# Side-chain swaps in a nanobody against an Entotheonella DUF4258 protein

The target was a DUF4258 domain-containing protein from Entotheonella, and the sequence used may cover just one domain of it.

Target sequence: MQWPDWWEWELEISPHVEKRMGDRDFTEIDLRTMLENADAYRTDVVEGRWLIETQHRRNRWHVIVEPDPVESLLVVITAYPVDR

The site had a largely basic, helical side (H16, K19, R20 and R24), a stretch of strands (E66, I77, T78 and Y80) and loops (S14, V45, V46, E47 and R49). Nothing here was measured in the laboratory: all structures and effects on binding were computed.

The binder was a 122-residue nanobody, numbered sequentially along its chain.

Starting sequence: QVQLQESGGGSVQPGGSLTLSCAASGYTFSHLSLGWFRQAPGKENEGVAAIASNGVTTTYADSVKGRFTISRDNAKDTVYLRMNSLKPEDTAIYYCASAELYVFHAPDYDYWGQGTQVTVSS

The predicted pose of the binder on its target:
């Protein structure tokens, strides 16, 4: 799979995602693993963001990211499991 | 804690219009992002429209762009969904929801209303 240029940018984890790590039982390592193992991506409905399709603990997950080209950062906005 | 109550649902003919309202009560309406979601029988909940706390930044599902308009009135703690050119495919229960972050995905919305039915049929 070919990823956009911003895929390799430094990851910035938002305060919202830090809260969700506790609420949804995943760590930063899990988040980075989810991104490394991602199997699809598409534009998110919110302009400037992207939806990354992946998996964690045998469930489907979505990770929403927002590239920041000014800072060359890939900001993680949220991550959540998806019911089948 | 935020409480949300939808109103304005009903039955209309195709091509008709409705405006949904969602009254909020609770801590800090002006700091919240608000969204409208809908669920038709046998279908998954889908995002329809969202508006940021600034009242200007909006997002719409492709299926409703150009037909629906979300707006908010922070003085009245109310969010609106003006629906024009309604189609039978718009038939669903419509839910108002709030989140602390501007997002378009249901799992990140913390507070939900009970829903209001919109039916578009001849």
């Amino acid at each position: 799979m070919q990823w956009p240029d911003w895929w390799e940018w430094e990851l910035e984890i938002s305060p919202h995602v830090e809260k969700r790590m506790g609420d949804r039982d995943f760590t930063e390592i899990d988040l980075r693993t989810m991104l490394e193992n991602a199997d699809a991506y598409r534009t998110d409905v919110v302009e400037g963001r992207w939806l990354i399709e992946t998996q964690h603990r045998r469930n489907r997950w979505h990770v929403i990211v927002e590239p920041d080209p000014v800072e060359s950062l890939l900001v993680v906005i949220t991550a959540y499991p998806v019911d089948r | 804690q935020v409480q949300l109550q939808e109103s304005g649902g009903g039955s209309v003919q195709p091509g008709g219009s409705l405006t949904l309202s969602c009254a909020a009560s609770g801590y800090t309406f002006s700091h919240l992002s608000l969204g409208w979601f809908r669920q038709a029988p046998g279908k998954e909940n889908e995002g329809v429209a969202a508006i940021a706390s600034n009242g200007v930044t909006t997002t719409y599902a492709d299926s409703v762009k150009g037909r629906f308009t979300i707006s908010r009135d922070n003085a009245k703690d109310t969010v609106y969904l003006r629906m024009n050119s309604l189609k039978p495919e718009d038939t669903a229960i419509y839910y108002c929801a709030s989140a602390e972050l501007y997002v378009f995905h249901a799992p990140d919305y913390d507070y939900w209303g009970q829903g209001t039915q919109v039916t578009v049929s001849s």

It engaged the site mostly through CDR3. Its L101, Y102, F104 and H105 rested against the target's H16, V46, V45 and Y80, respectively, while its D108 and D110 paired with arginines on the helical side. From CDR2, T59 lay against the target's V45 and V46. Each mutant below was made from, and compared with, the best design up to that point, called the parent.

## T57R and E100D

The first mutant combined T57R in CDR2 with E100D in CDR3, and it ranked better than the starting design. T57 had made no lasting contact. The longer, positive R57 formed a salt bridge with the target's E66 and a hydrogen bond to the backbone of E47, although it also came near the like-charged R49.

E100 had only grazed the target's K19, whereas the shorter D100 formed a salt bridge with it and hydrogen-bonded to H16. The binder's D110 also gained a bridge to K19, while its H105 lost contact with the target's D44 and I64 and its hydrogen bond to Y80. Better charge pairing probably explained the result, but neither swap could be credited alone. This mutant became the parent.

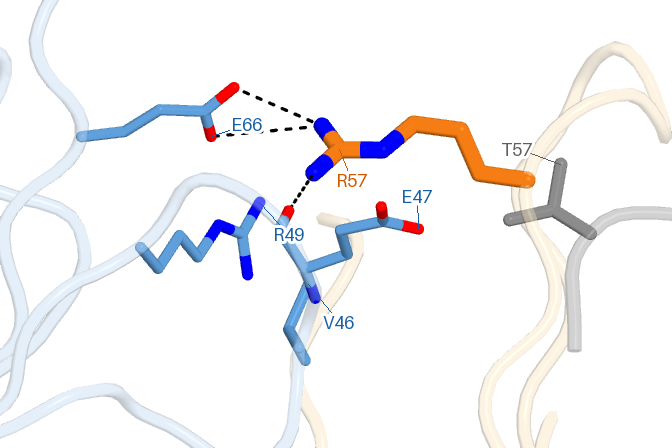
T57R beside the target's V46, E47, R49 and E66, with the old side chain in gray, the new one in orange and target residues in blue. Here and below, any dashes link polar atoms that lie close in one sampled model; only those that persist from model to model count as bonds in the text.

## D100Y and D110T

Making D100Y and D110T together in CDR3 brought a large predicted loss. In the parent, both aspartates paired with the target's K19, with D100 also bonding to H16 and D110 also bridging to R20. The mutant could not be placed reliably, so its contacts were unknown. Stripping negative charge from opposite a basic helix was a plausible cause, and the parent was kept.

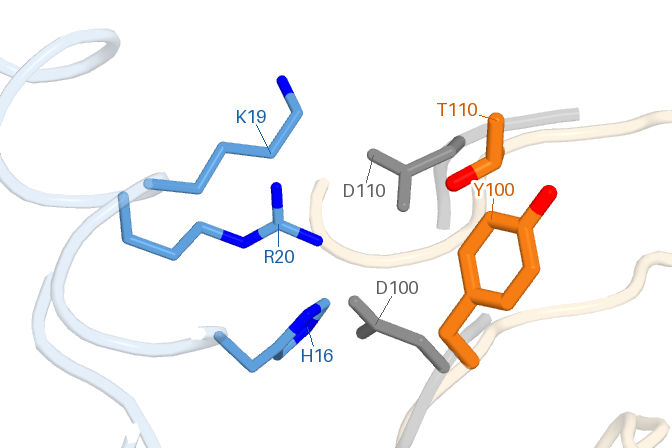
D100Y and D110T, shown with the target's H16, K19 and R20.

## L101K and D108T

With the CDR3 swaps L101K and D108T, the design ranked far lower. L101 had nestled against the target's H16 and I77. D108 had lain against H16 and T78, hydrogen-bonding to both, and had formed a salt bridge with R24. No dependable binding mode emerged for the mutant. Lysine put a positive charge in a partly greasy spot and threonine removed a negative one, so either could have been responsible.

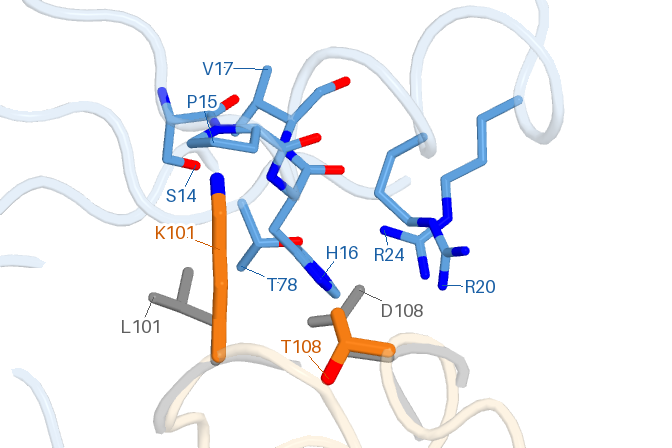
L101K and D108T laid onto the parent's pose, near target residues including S14, H16, R20, R24 and T78.

## R57A and D108Y

The mutant carrying R57A and D108Y was a poorer predicted binder. Alanine, short and uncharged, gave up the links from CDR2 to the target's E47 and E66. Y108 kept a hydrogen bond to H16 and spread its ring over R20, R24, T78 and Y80, but could not form the salt bridge.

The binder's D100 gained a bridge to the target's R20 while losing its bond to H16, and the binder's P107 lost its backbone hydrogen bond to R24. Broader ring contact apparently did not make up for the missing polar interactions.

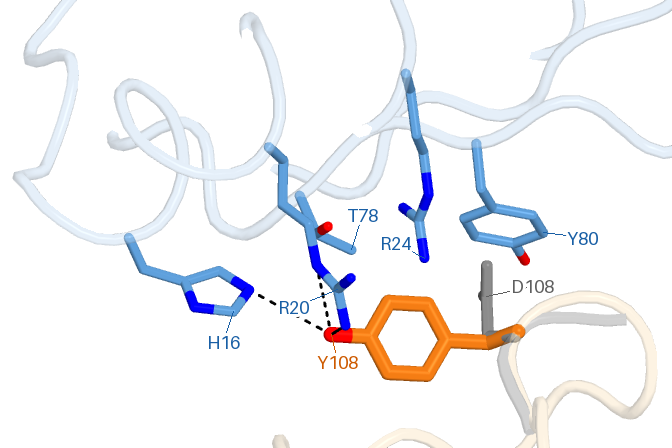
D108Y among the target's H16, R20, R24, T78 and Y80, with the parent laid onto the mutant's pose.

## Y102L and D108Y

Pairing D108Y with another CDR3 swap, Y102L, ranked worse than the parent. Leucine retained the backbone hydrogen bond to the target's R49, which needs no particular side chain, but lost the tyrosine's contact with V46. Y108 hydrogen-bonded to H16 and R20 and leaned on R24, T78 and Y80, again without a salt bridge.

The nanobody also shifted on the target, and its R57, though unchanged, let go of the target's E47 and E66. Swaps in one loop could thus cost contacts in another.

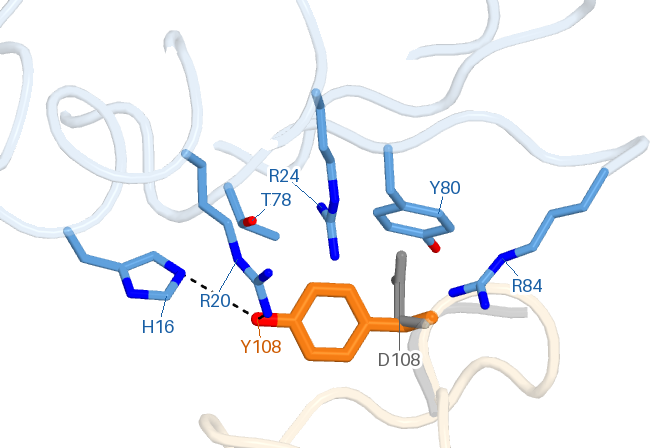
D108Y with the target's H16, R20, R24, T78, Y80 and R84, the parent being laid onto the mutant's pose.

## D108F

On its own, D108F produced a large predicted loss. The modelled complex was too uncertain to read, but the single swap showed that this position mattered. Phenylalanine has neither the charge that paired with the target's R24 nor polar side-chain atoms for H16 and T78. Tyrosine's hydroxyl might explain why the D108Y mutants fell less far, although both carried a second swap.

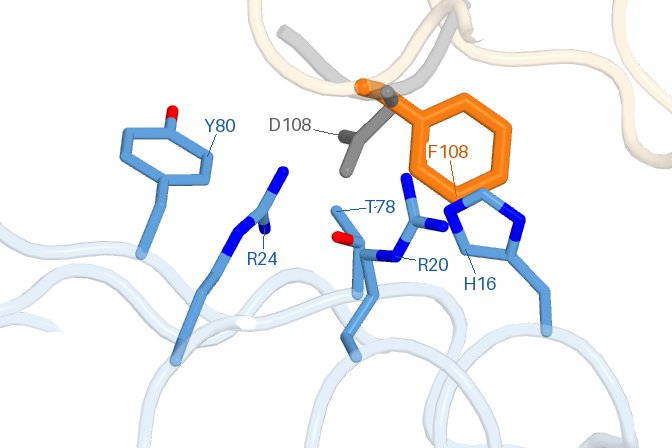
D108F laid onto the parent's pose, among the target's H16, R20, R24, T78 and Y80.

## L101I

The single CDR3 swap L101I ranked far better. Both leucine and isoleucine sat against the target's H16 and I77, so the contacts did not explain the difference. The two are equally large and similarly hydrophobic, but isoleucine branches closer to the backbone, which may have improved the fit or steadied the loop. The mutant became the new parent.

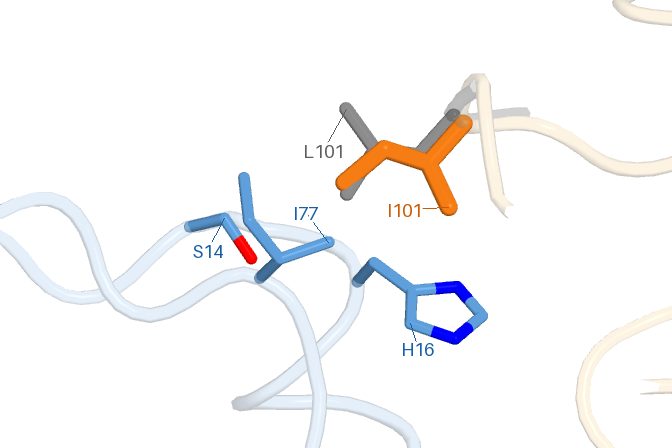
L101I next to the target's S14, H16 and I77.

## L32Y and S33A

In CDR1, L32Y and S33A together gave a predicted gain. Neither position touched the target consistently, before or after. An indirect effect, such as better support for the neighbouring CDR3, was possible but not demonstrated. Both swaps were carried forward into the parent.

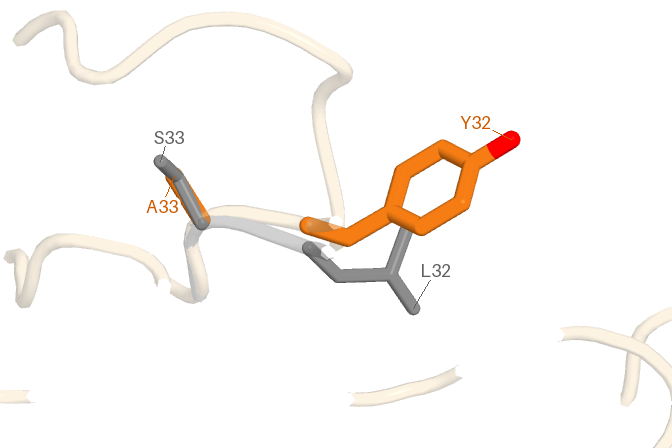
L32Y and S33A in the binder, with no target residue near enough to be drawn.

## T59I and I101N

Combining T59I in CDR2 with I101N in CDR3 made a much poorer predicted binder. The parent's T59 lay against the target's V45 and V46, and its I101 against H16 and I77, but the mutant had no trustworthy placement. Polar asparagine may have been ill suited to the surface of I77, or the bulkier I59 may have crowded the valines.

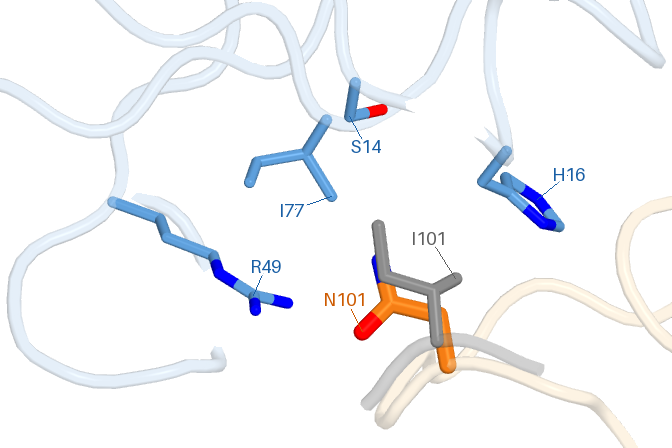
I101N, shown with the target's S14, H16, R49 and I77.

## Y102M and D108M

The double methionine mutant, Y102M with D108M, ranked far lower. M102 preserved both the contact with the target's V46 and the backbone bond to R49. M108 touched T78 and Y80 and made a backbone hydrogen bond to R20, but lost the aspartate's bonds to H16 and T78 and its bridge to R24. The binder's D100 also parted from the target's K19. These changes pointed toward position 108, without clearing position 102.

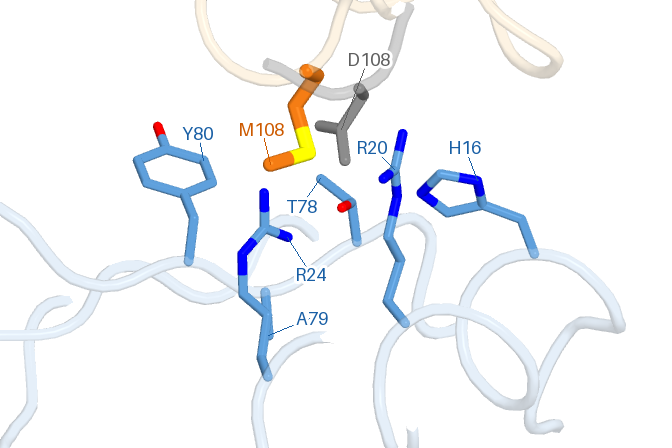
D108M among the target's H16, R20, R24, T78, A79 and Y80.

## R57K and P107Y

A large predicted loss followed R57K in CDR2 and P107Y in CDR3. Lysine kept the positive charge yet held on to neither E47 nor E66 of the target, suggesting that arginine's reach and broad hydrogen-bonding tip mattered too. Y107 kept the backbone bond to the target's R24 and added nothing. Losing proline's rigidity may also have loosened the loop.

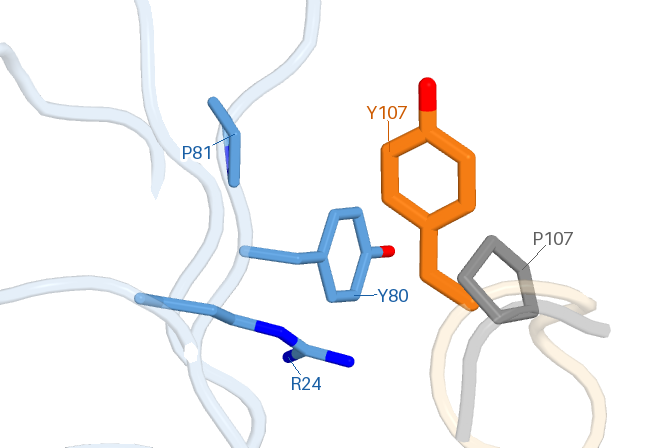
P107Y near the target's R24, Y80 and P81.

## T59D

T59D, made alone in CDR2, ranked far worse. Threonine had touched the target's V45 and V46, while aspartate touched only V46. The binder's R57 lost its bridge to the target's E66, and its I101 and D108 slipped off I77 and H16, respectively. Its H105 regained contact with the target's D44 and I64, evidently to little benefit. A negative charge probably sat badly against hydrophobic valines and near the acidic E47.

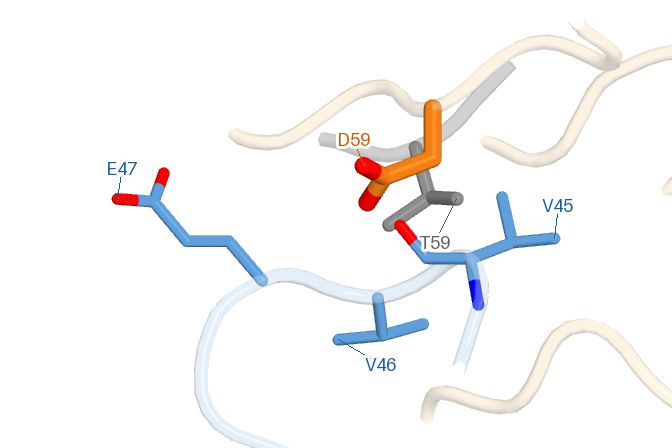
T59D beside the target's V45, V46 and E47.

## R57Y and D108S

Swapping in R57Y and D108S gave a far poorer predicted binder. Y57 found no stable partner in place of the target's E47 and E66. S108 still hydrogen-bonded to T78, and through its backbone to R20, but lost H16 and the bridge to R24. The binder's Y102 also left the target's V46, and its D110 left K19, while H105 recovered its starting contacts. Neutral hydroxyl groups seemed a poor substitute for the charged side chains.

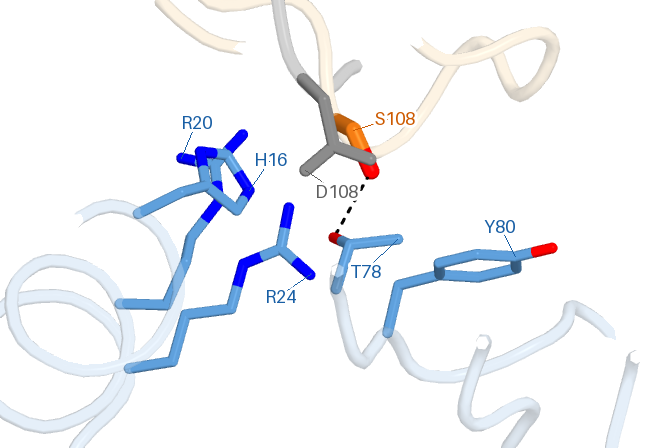
D108S with the target's H16, R20, R24, T78 and Y80.

## I101F and D108G

The CDR3 pair I101F and D108G ranked far below the parent, and the modelling settled on no reliable complex. Phenylalanine may have been too bulky for isoleucine's place against the target's H16 and I77. Glycine removed the whole side chain that had engaged H16, R24 and T78, and probably made the loop more flexible as well.

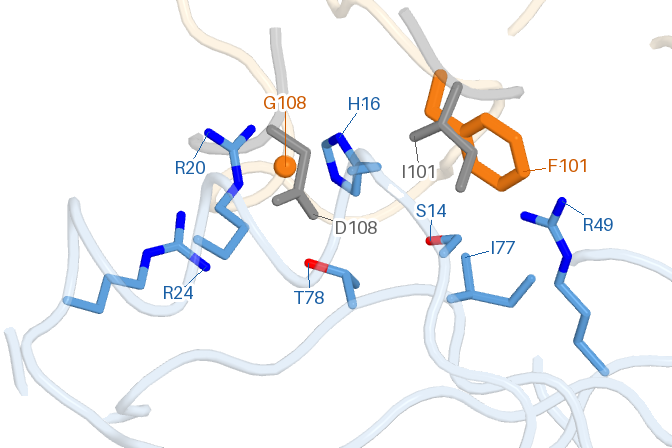
I101F and D108G, shown with target residues including H16, R20, R24, I77 and T78.

## I101L and P107R

Reverting with I101L while adding P107R led to a large predicted loss. Leucine still touched the target's H16 but no longer I77. R107 kept the backbone bond to the target's R24, while bringing a positive charge toward a basic region. Because the reversion undid a large predicted gain, it could have accounted for much of the drop, leaving the effect of P107R unclear.

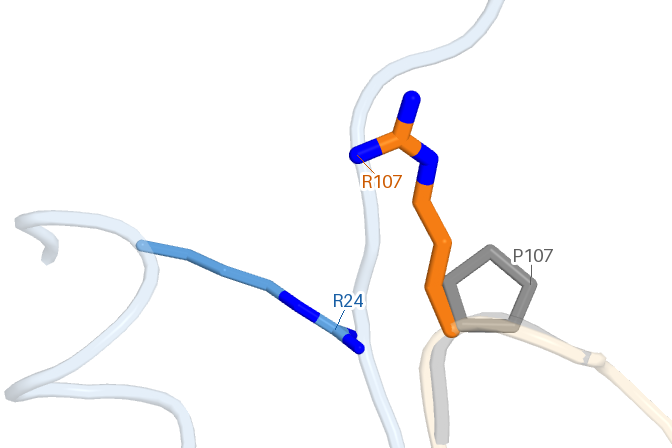
P107R beside the target's R24.

## R57P and Y102L

The mutant with R57P and Y102L ranked lower. Proline offered nothing to replace arginine's links to the target's E47 and E66. L102 again kept the backbone bond to R49 and lost contact with V46. Both swaps weakened the modelled hold on the same target loop, and the parent was retained.

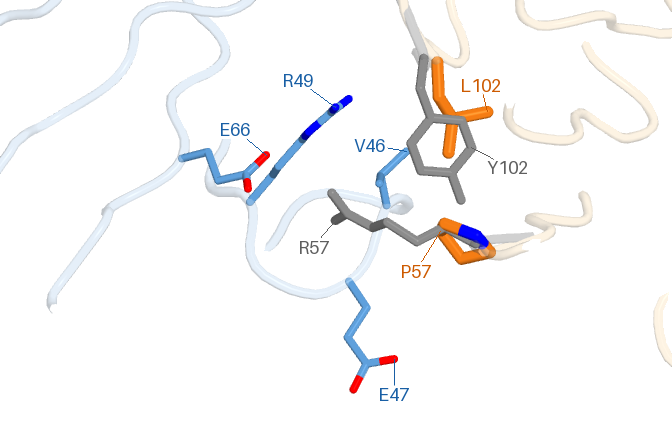
R57P and Y102L with the target's V46, E47, R49 and E66.

## The resulting design

The best design overall carried L32Y, S33A, T57R, E100D and L101I. It ranked far better than the start, and its interface was predicted with confidence, although real binding remained untested.

Final sequence: QVQLQESGGGSVQPGGSLTLSCAASGYTFSHYALGWFRQAPGKENEGVAAIASNGVRTTYADSVKGRFTISRDNAKDTVYLRMNSLKPEDTAIYYCASADIYVFHAPDYDYWGQGTQVTVSS

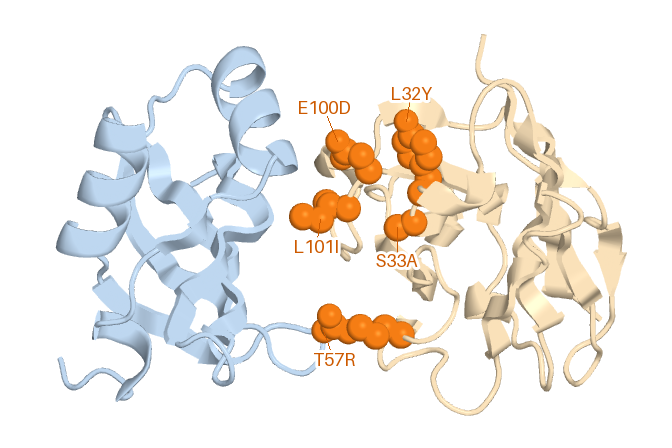
The whole final complex, with the target in pale blue, the binder in pale orange and the side chains that differ from the start as orange spheres.

## What this target wants from a binder

The predictions favored acidic CDR3 side chains facing the target's basic helix: D100 for H16 and K19, D108 for H16, R24 and T78, and D110 for K19 and R20. The evidence was strongest at binder position 108, where every mutant lacking aspartate ranked lower. In CDR2 they favored R57, reaching the target's E66 and the backbone of E47, though this position was only ever changed alongside another.

Between these charges, the predictions favored a close, mostly hydrophobic fit. The clearest preference was isoleucine at binder position 101, against the target's H16 and I77. The binder's small, neutral T59 and aromatic Y102 and F104 covered the target's V45 and V46, while its V103 met I77 and its H105 met Y80. Those at 103 to 105 were never varied. P107 and the CDR1 pair Y32 and A33 were worth keeping, though their individual effects were unresolved.

The predictions argued against neutralizing the aspartates, placing an acid against the target's valines, or trading a salt bridge for a larger ring. They also cautioned against treating similar side chains, such as leucine and isoleucine, as interchangeable.